Nanobody design against a bacterial HTH arsR-type domain-containing protein

The target, an HTH arsR-type domain-containing protein: MEQQALQFKALGDLTRLRLAALLAVNGETCVCHLARALGEPDYKISRHLTVLRSAGLVEARRQGTWMHYRLSSAQSDFDQRLREFLREALEGLPVVREDLERMLAKCCEVK

The starting nanobody, numbered sequentially like the target: QVQLQESGGGLVQPGGSLRLSCAASGSISSFNNMGWYRQTPGNQRELVATIFSSGLPLYADSLKGRFTISRENAENTVYLQMNSLKPEDTAIYYCKYQELTEDGRAEEYWGQGTQVTVSS

Predicted complex (target, then binder):
């Protein structure tokens, strides 16, 4: 139960809840796109992501010049249900829809 | 591997309509999002519409009301109905398929693009 309590404390913040929702809906995302989605500076987003990472909710990896974040792999039924909740319950909320619109508005994919 | 087949582009007069389609085939994940982006020369690809695995659509603000995205679940095919077309809608339209892997990564696949030209 201690890890679950830490995870709920980490999600008990509007910014971190929005970040978790975006990762649940979009999957692995670079910090720059998350910052664009929320309209916040990269350093503020990185700080919030560190709190989520410390709670075991997200994982980071470097890809090229940017840090990328994703929800941690589900290790239990609780993890799976939490991921489903973040995706299914929050995707339709106005603030998350606005975040998604800003995040997805322009694509830098080059090939 | 996912392959995307786009169709429905072409030349149309202002005020006209076109319907784009994109069919995904290959190793299709049960969780995927599909949508359309468009690109003009010298600019980044910009969102037109996407439809999430839930069926929830998302549109670029400037396009709301004129374009409708829909999805045929059994065929992994997405459609974009474009009405009241304007010259500024002239662009290459790209289908995007995105899936989430079990470890939380996102894999993106892009179509080759289809030209839409709105000109009198």
């Amino acid at each position: 139960m201690e890890q679950q309590a830490l995870q709920f404390k980490a999600l008990g913040d509007l910014t971190r809840l929005r970040l978790a929702a975006l990762l649940a809906v979009n999957g692995e995302t670079c910090v720059c796109h998350l910052a664009r989605a929320l309209g916040e500076p990269d350093y503020k987003i990185s700080r919030h992501l560190t709190v989520l990472r410390s709670a075991g909710l997200v994982e980071a990896r470097r890809q090229g010049t940017w840090m990328h974040y994703r929800l941690s792999s589900a290790q239990s039924d609780f993890d799976q249900r939490l991921r489903e909740f973040l995706r299914e319950a929050l995707e339709g909320l106005p603030v998350v829809r606005e975040d998604l619109e800003r995040m997805l508005a322009k694509c830098c994919e080059v090939k | 591997q996912v392959q995307l087949q786009e169709s429905g582009g072409g030349l149309v007069q202002p005020g006209g309509s076109l319907r784009l389609s994109c069919a995904a085939s290959g190793s299709i994940s049960s969780f995927n999002n599909m949508g359309w982006y468009r690109q003009t020369p010298g600019n980044q690809r910009e969102l037109v519409a996407t439809i999430f695995s839930s069926g929830l659509p998302l549109y670029a603000d400037s396009l709301k009301g004129r374009f409708t995205i829909s999805r045929e679940n059994a065929e992994n095919t997405v459609y974009l109905q474009m009405n009241s077309l304007k010259p500024e809608d002239t662009a290459i339209y790209y289908c995007k398929y995105q899936e989430l892997t079990e470890d939380g990564r996102a894999e993106e696949y892009w179509g080759q693009g289809t030209q839409v030209t709105v000109s009198s």

Every structure and outcome here comes from computation, and no affinity has been measured.

1. Q: Binder Arg105, in CDR3, sits near the like charges of target Arg61 and Arg70. Does p.Arg105Gln improve predicted binding? A: No, it falls sharply, and the model cannot place the binder reliably. Removing an apparent repulsion is not enough, and the contacts do not explain the loss.

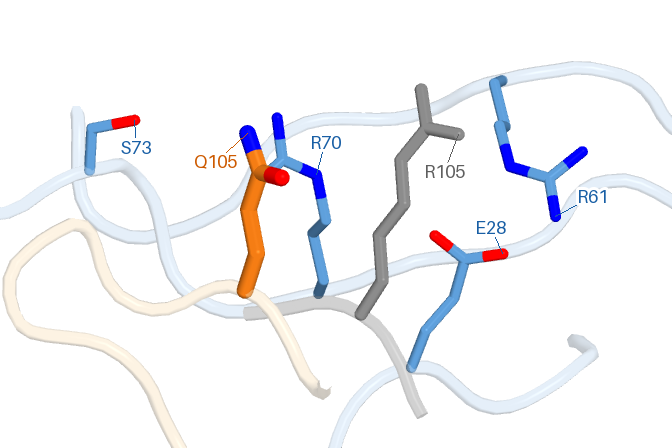
p.Arg105Gln near target Glu28, Arg61 and Arg70, with the old side chain gray, the new one orange and target residues blue. These views use one predicted model apiece and draw its polar contacts as dashes; the discussion ignores those that don't recur across predictions.

2. Q: Binder Asn33 grazes target Val25, and binder Leu58 rests on target Leu100 and Glu101. If p.Asn33Gln and p.Leu58Ile were the only differences from the running best, would predicted binding remain the same? A: No, it would decrease greatly, with no dependable pose. Isoleucine branches closer to the backbone and may fit less well, but either replacement could be responsible.

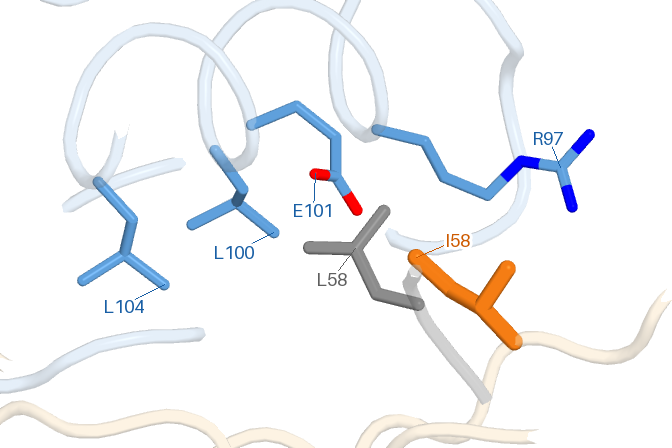
p.Leu58Ile beside target Arg97, Leu100, Glu101 and Leu104.

3. Q: Binder Phe52, in CDR2, lies against target Val25, Glu91, Leu100 and Leu104. What is the predicted effect of p.Phe52Tyr on binding? A: Strongly negative, and the pose becomes uncertain. The only addition is a hydroxyl, which this largely hydrophobic patch probably cannot accommodate.

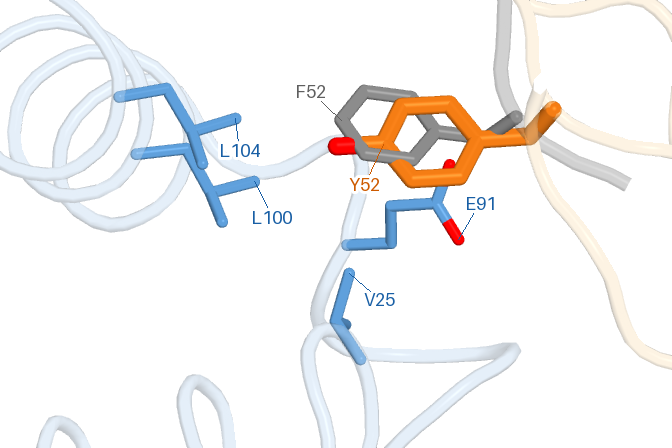
p.Phe52Tyr laid onto the earlier pose, among target Val25, Glu91, Leu100 and Leu104.

4. Q: Binder Thr50 brushes target Leu104, and binder Gly104 shares a backbone hydrogen bond with target Glu28. Do p.Thr50Ser and p.Gly104Ser make a better or a worse binder in the model? A: A much worse one, with no settled placement. The contacts do not reveal which serine causes the loss.

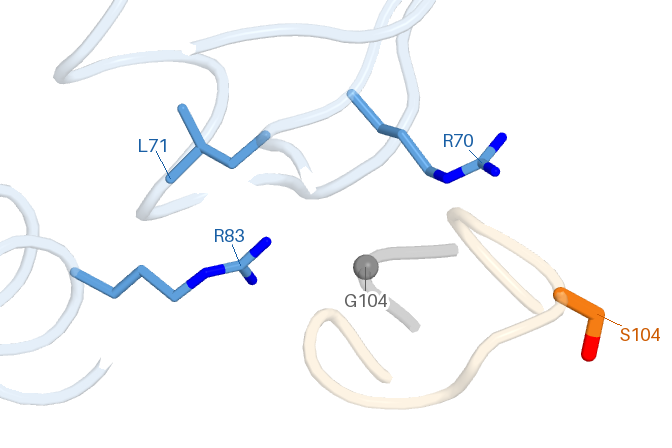
p.Gly104Ser laid onto the earlier pose, near target Arg70, Leu71 and Arg83.

5. Q: Binder Tyr59 skims target Glu101, the backbone of binder Asp103 bonds to target Arg70, and binder Ala106 rests on target Gly27. Do p.Tyr59Ala, p.Asp103Glu and p.Ala106Lys improve predicted binding? A: No, it stays about the same, and the running best stands. Binder Glu103 keeps the backbone bond, while Ala59 and Lys106 touch the target only lightly. These side chains seem to contribute little here.

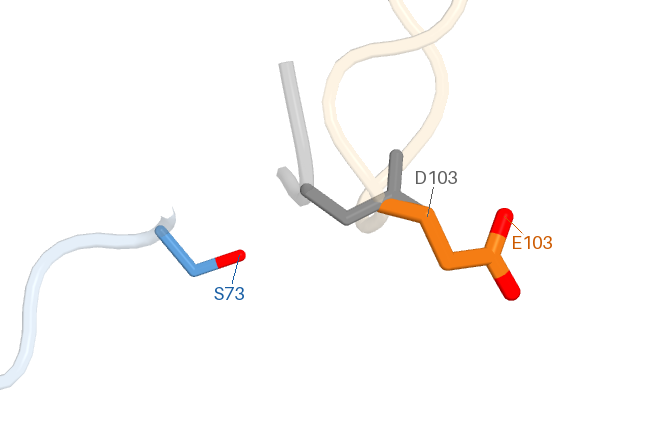
p.Asp103Glu beside target Ser73.

6. Q: Binder Thr50 brushes target Leu104, binder Leu58 covers target Leu100 and Glu101, and binder Arg105 faces target Arg61 and Arg70. With p.Thr50Tyr, p.Leu58Glu and p.Arg105Gln, would predicted binding remain the same? A: No, it would drop steeply, and no trustworthy pose emerges. Gln105 alone has that effect in step 1, so the other two cannot be judged, although placing an acid beside target Glu101 invites repulsion.

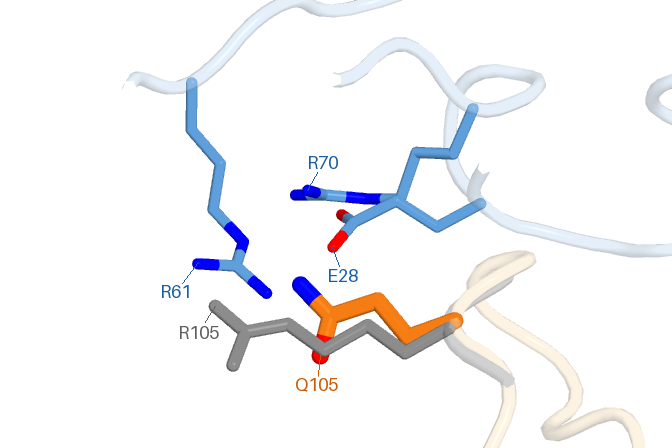
p.Arg105Gln laid onto the earlier pose, near target Glu28, Arg61 and Arg70.

7. Q: In CDR3, binder Gln98 hydrogen-bonds to target Asn26, and binder Gly104 pairs with the backbone of target Glu28. What is the predicted effect of p.Gln98Arg and p.Gly104Asn? A: Strongly positive, and both enter the running best. Binder Arg98 keeps the bonds to target Asn26 and also reaches the backbone of target Glu28. Binder Asn104 keeps its backbone pairing and adds bonds to the backbone of target Leu71 and Ser72. Elsewhere, binder Lys64 forms a salt bridge with target Glu101. Both new side chains can donate hydrogen bonds to exposed backbone, which probably anchors CDR3, though their shares cannot be separated.

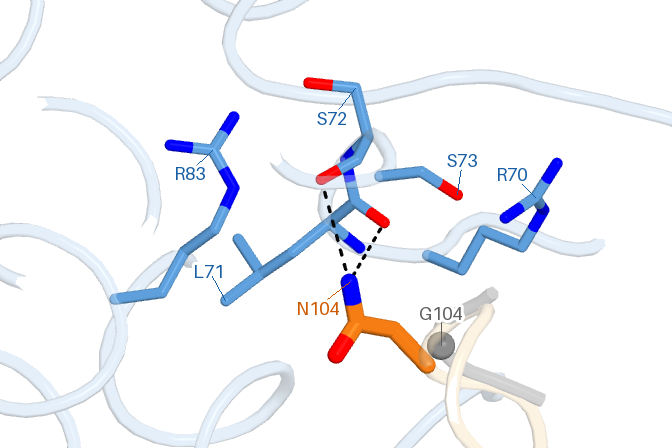
p.Gly104Asn near target Arg70, Leu71, Ser72 and Ser73.

8. Q: Binder Phe52 now contacts target Val25 and Leu100, and binder Ala106 grazes target Asn26 and Glu28. Do p.Phe52Met and p.Ala106Thr make a better or a worse binder in the model? A: A far worse one. Binder Thr106 meets target Gly27, but binder Met52 holds only target Val25. A flexible chain may cover the hydrophobic patch less well than a flat ring.

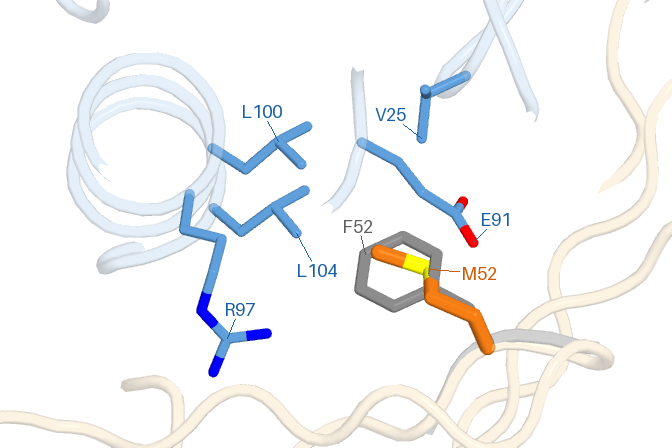
p.Phe52Met near target Val25, Leu100 and Leu104.

9. Q: Binder Leu56 leans on target Glu91, and binder Tyr59 skims target Glu101. Do p.Leu56Ile and p.Tyr59Lys improve predicted binding? A: No, it declines. Binder Ile56 adds contact with target Arg97, and the backbone of binder Lys59 bonds to target Glu101, but the salt bridge from binder Lys64 disappears. The cause is unclear, and extra contacts alone evidently guarantee nothing.

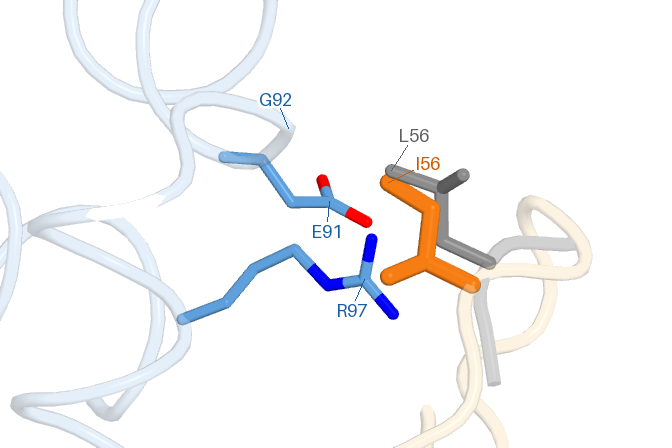
p.Leu56Ile beside target Glu91, Gly92 and Arg97.

10. Q: Binder Phe52 covers target Val25 and Leu100, while binder Arg105 now forms a salt bridge with target Glu28, close to target Arg61 and Arg70. With p.Phe52His and p.Arg105Tyr, would predicted binding remain the same? A: No, it would decrease greatly, leaving the pose in doubt. A polar ring on the hydrophobic patch is a plausible cause, given step 3, but this pair does not isolate it.

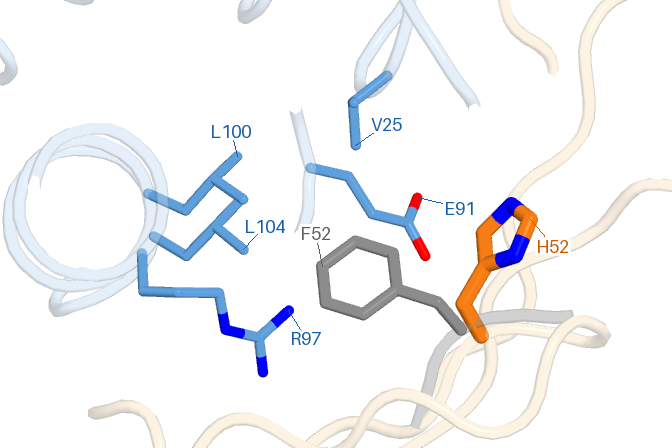
p.Phe52His laid onto the earlier pose, near target Val25, Leu100 and Leu104.

11. Q: Binder Asn33 grazes target Val25, and binder Ser54 hydrogen-bonds to target Glu91. What is the predicted effect of p.Asn33Gly and p.Ser54Glu? A: Strongly negative. Binder Gly33 makes no lasting contact, and binder Phe31 leaves target Arg87. Binder Glu54 gains a salt bridge with that arginine but loses the hydrogen bond and crowds target Glu88 and Glu91. The acidic neighbours may cost more than the bridge returns.

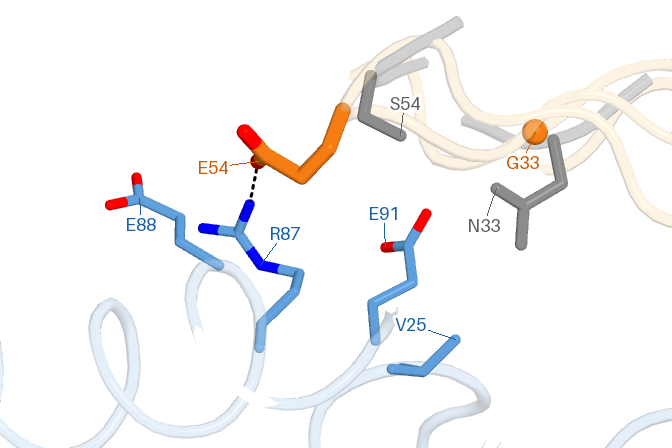
p.Ser54Glu and p.Asn33Gly with target Val25, Arg87, Glu88 and Glu91.

12. Q: Binder Phe52 contacts target Val25 and Leu100, and binder Leu58 lies along target Arg97, Leu100 and Glu101. Do p.Phe52Trp and p.Leu58Tyr make a better or a worse binder in the model? A: A much worse one, which cannot be positioned with confidence. Two enlarged side chains around target Leu100 may exceed the available room.

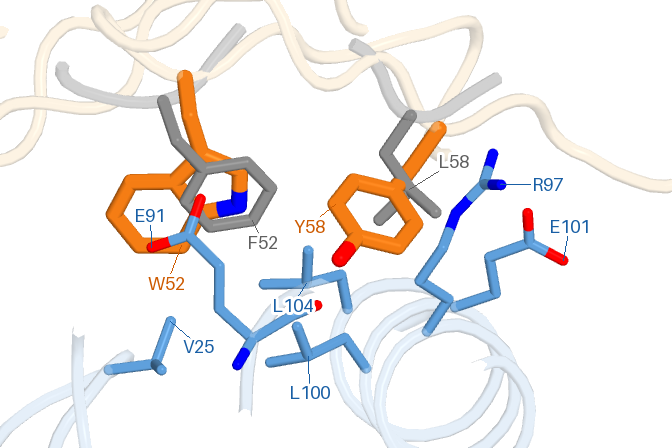
p.Leu58Tyr and p.Phe52Trp around target Val25, Arg97, Leu100 and Leu104.

13. Q: Binder Glu107, in CDR3, has no persistent contact with the target. Does p.Glu107Tyr improve predicted binding? A: Yes, it rises, and the replacement joins the running best. The tyrosine makes no lasting contact either. However, binder Phe52 regains target Leu104, and binder Leu100 and Ala106 settle on target Gly27, while the Lys64 salt bridge is lost. The benefit seems indirect, perhaps arising from loop shape or the removed charge.

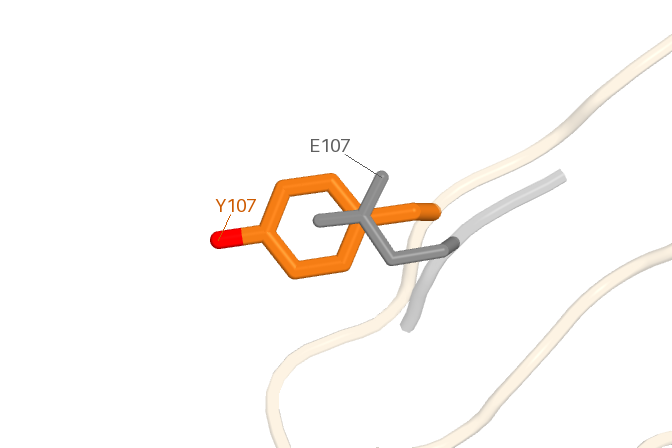
p.Glu107Tyr, with no target residue close enough to be drawn.

14. Q: Binder Ser54 bonds to target Glu91, and binder Leu58 rests on target Leu100 and Glu101. With p.Ser54Lys and p.Leu58Val, would predicted binding remain the same? A: No, it would fall sharply. Binder Lys54 trades the hydrogen bond for a salt bridge with target Glu88, and binder Val58 keeps the same partners with a shorter side chain. As in step 11, a new salt bridge does not seem to make up for what is lost.

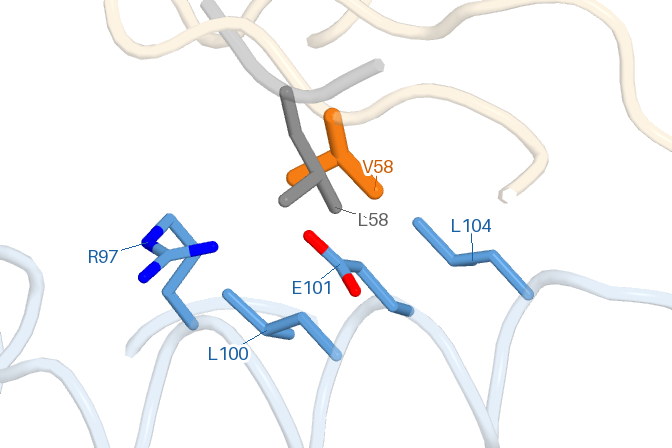
p.Leu58Val beside target Arg97, Leu100, Glu101 and Leu104.

15. Q: Binder Phe31 touches target Arg87, binder Leu100 covers target Asn26 and Gly27, and binder Arg105 bridges to target Glu28 beside target Arg61 and Arg70. What is the predicted effect of p.Phe31Arg, p.Leu100Ile and p.Arg105Tyr? A: Positive, and all three join the running best. Binder Arg31 bonds to the backbone of target Ala24 despite the nearby charge of target Arg87, and binder Ile100 keeps the leucine's contacts. Binder Tyr105 lies against target Glu28, Arg61 and Arg70 and hydrogen-bonds to the last, while binder Asp103 gains a bond to target Ser73. Tyrosine may remove the repulsion while offering a broad surface that glutamine lacks, though no replacement earns sole credit. This result also points to His52 as the problem in step 10.

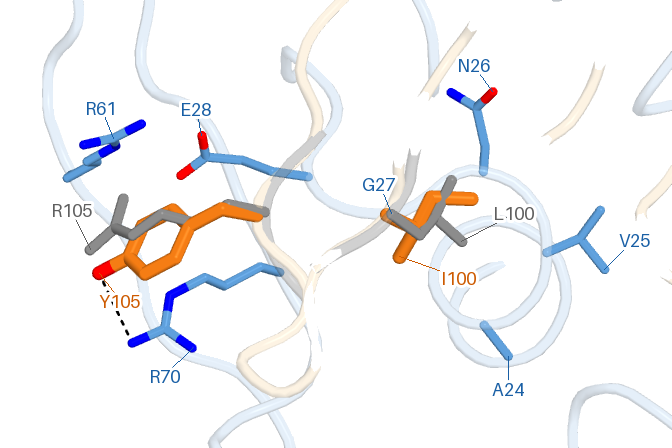
p.Arg105Tyr and p.Leu100Ile with target Asn26, Gly27, Glu28, Arg61 and Arg70.

16. Q: Binder Thr50 brushes target Leu104, binder Leu56 lies on target Glu91 and Arg97, and binder Ala106 meets target Gly27. Do p.Thr50Asn, p.Leu56Val and p.Ala106Gly make a better or a worse binder in the model? A: A worse one. Binder Asn50 makes fuller contact with target Leu104, but binder Val56 and Gly106 scarcely reach the target. Shortening those two side chains probably loosens the fit.

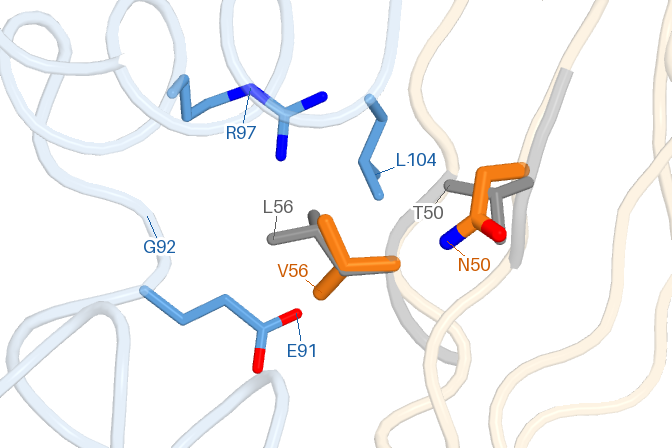
p.Leu56Val and p.Thr50Asn with target Glu91, Arg97 and Leu104.

17. Q: Binder Phe52 covers target Val25, Leu100 and Leu104, and the backbone of binder Pro57 bonds to target Arg97. Do p.Phe52Tyr and p.Pro57Ala improve predicted binding? A: No, it weakens. Binder Tyr52 loses both target leucines, binder Ala57 loses its bond, and binder Asn33 no longer bonds to the backbone of target Val25. The hydroxyl again seems ill suited, and removing proline may also relax CDR2.

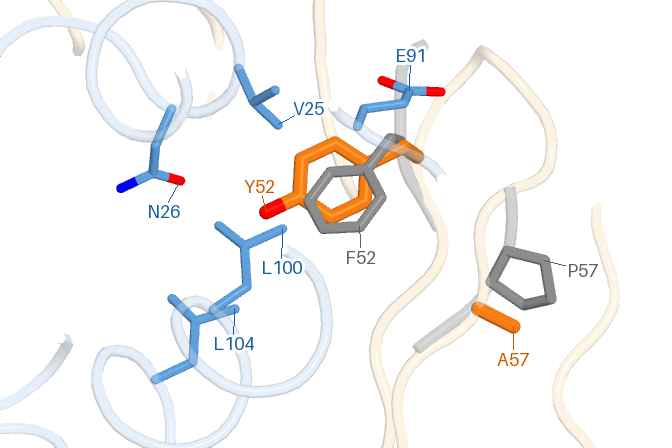
p.Phe52Tyr and p.Pro57Ala laid out near target Val25, Leu100 and Leu104.

18. Q: Binder Ser53 has no lasting target contact, and binder Tyr59 skims target Glu101. With p.Ser53Gln and p.Tyr59His, would predicted binding remain the same? A: Yes, roughly, so neither is kept. Binder Gln53 just reaches target Arg87, and binder His59 still only skims target Glu101. Both positions appear peripheral.

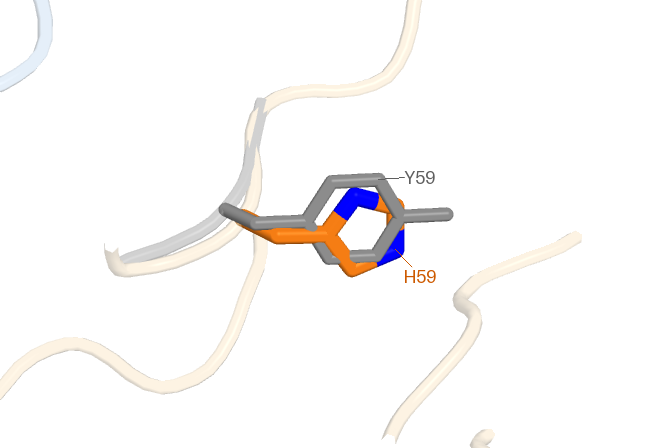
p.Tyr59His, with no target residue close enough to be drawn.

19. Q: Binder Ser54 hydrogen-bonds to target Glu91. What is the predicted effect of p.Ser54Val? A: Negative. Binder Val54 touches target Glu88 but has no hydroxyl to offer target Glu91. This lone replacement suggests that the serine's hydrogen bond matters, consistent with steps 11 and 14.

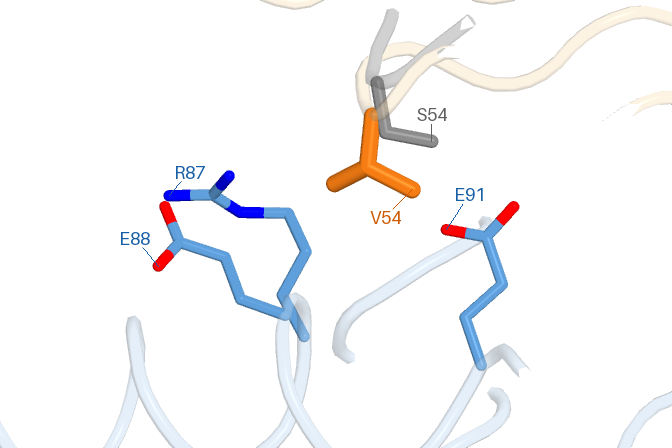
p.Ser54Val near target Arg87, Glu88 and Glu91.

The best design overall comes from step 15 and carries p.Phe31Arg, p.Gln98Arg, p.Leu100Ile, p.Gly104Asn, p.Arg105Tyr and p.Glu107Tyr. It has a confidently modelled interface and is predicted to bind far better than the starting nanobody.

Its sequence: QVQLQESGGGLVQPGGSLRLSCAASGSISSRNNMGWYRQTPGNQRELVATIFSSGLPLYADSLKGRFTISRENAENTVYLQMNSLKPEDTAIYYCKYREITEDNYAYEYWGQGTQVTVSS

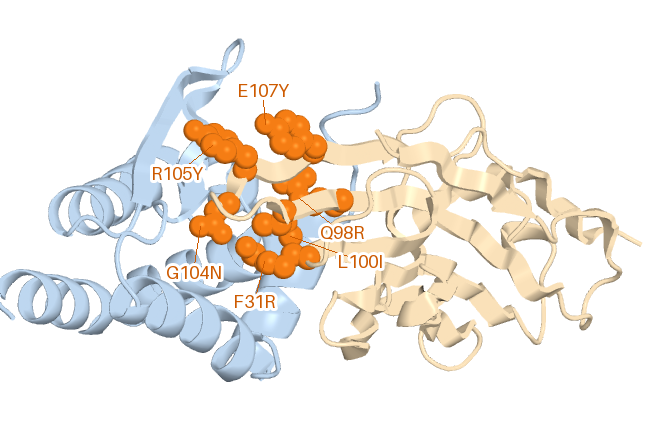
The whole final complex, with the target pale blue, the binder pale orange and side chains that differ from the start as orange spheres.

What does this target want from a binder? Over target Val25, Leu100 and Leu104, the predictions favor a plain aromatic ring at binder Phe52 with Leu58 alongside, although position 58 is never varied alone. They also favor a small hydroxyl at binder Ser54 for target Glu91, with Leu56 and Pro57 retained near target Arg97. Binder framework residues Tyr37, Arg45, Leu47 and Trp110 hold the target's Leu104 to Cys107 stretch in both the starting and final models, but go untested.

In CDR3, the largest predicted gain comes from the paired hydrogen-bond donors Arg98 and Asn104, which reach the target backbone at Asn26, Glu28 and Leu71. Binder Tyr105 against target Arg61 and Arg70 is favored in combination with Arg31 and Ile100, and binder Tyr107 helps without direct contact.

The predictions argue against polar, larger or flexible replacements at binder position 52, charged or hydrophobic ones at 54, glutamine at 105, and giving up a snug existing contact for a new salt bridge.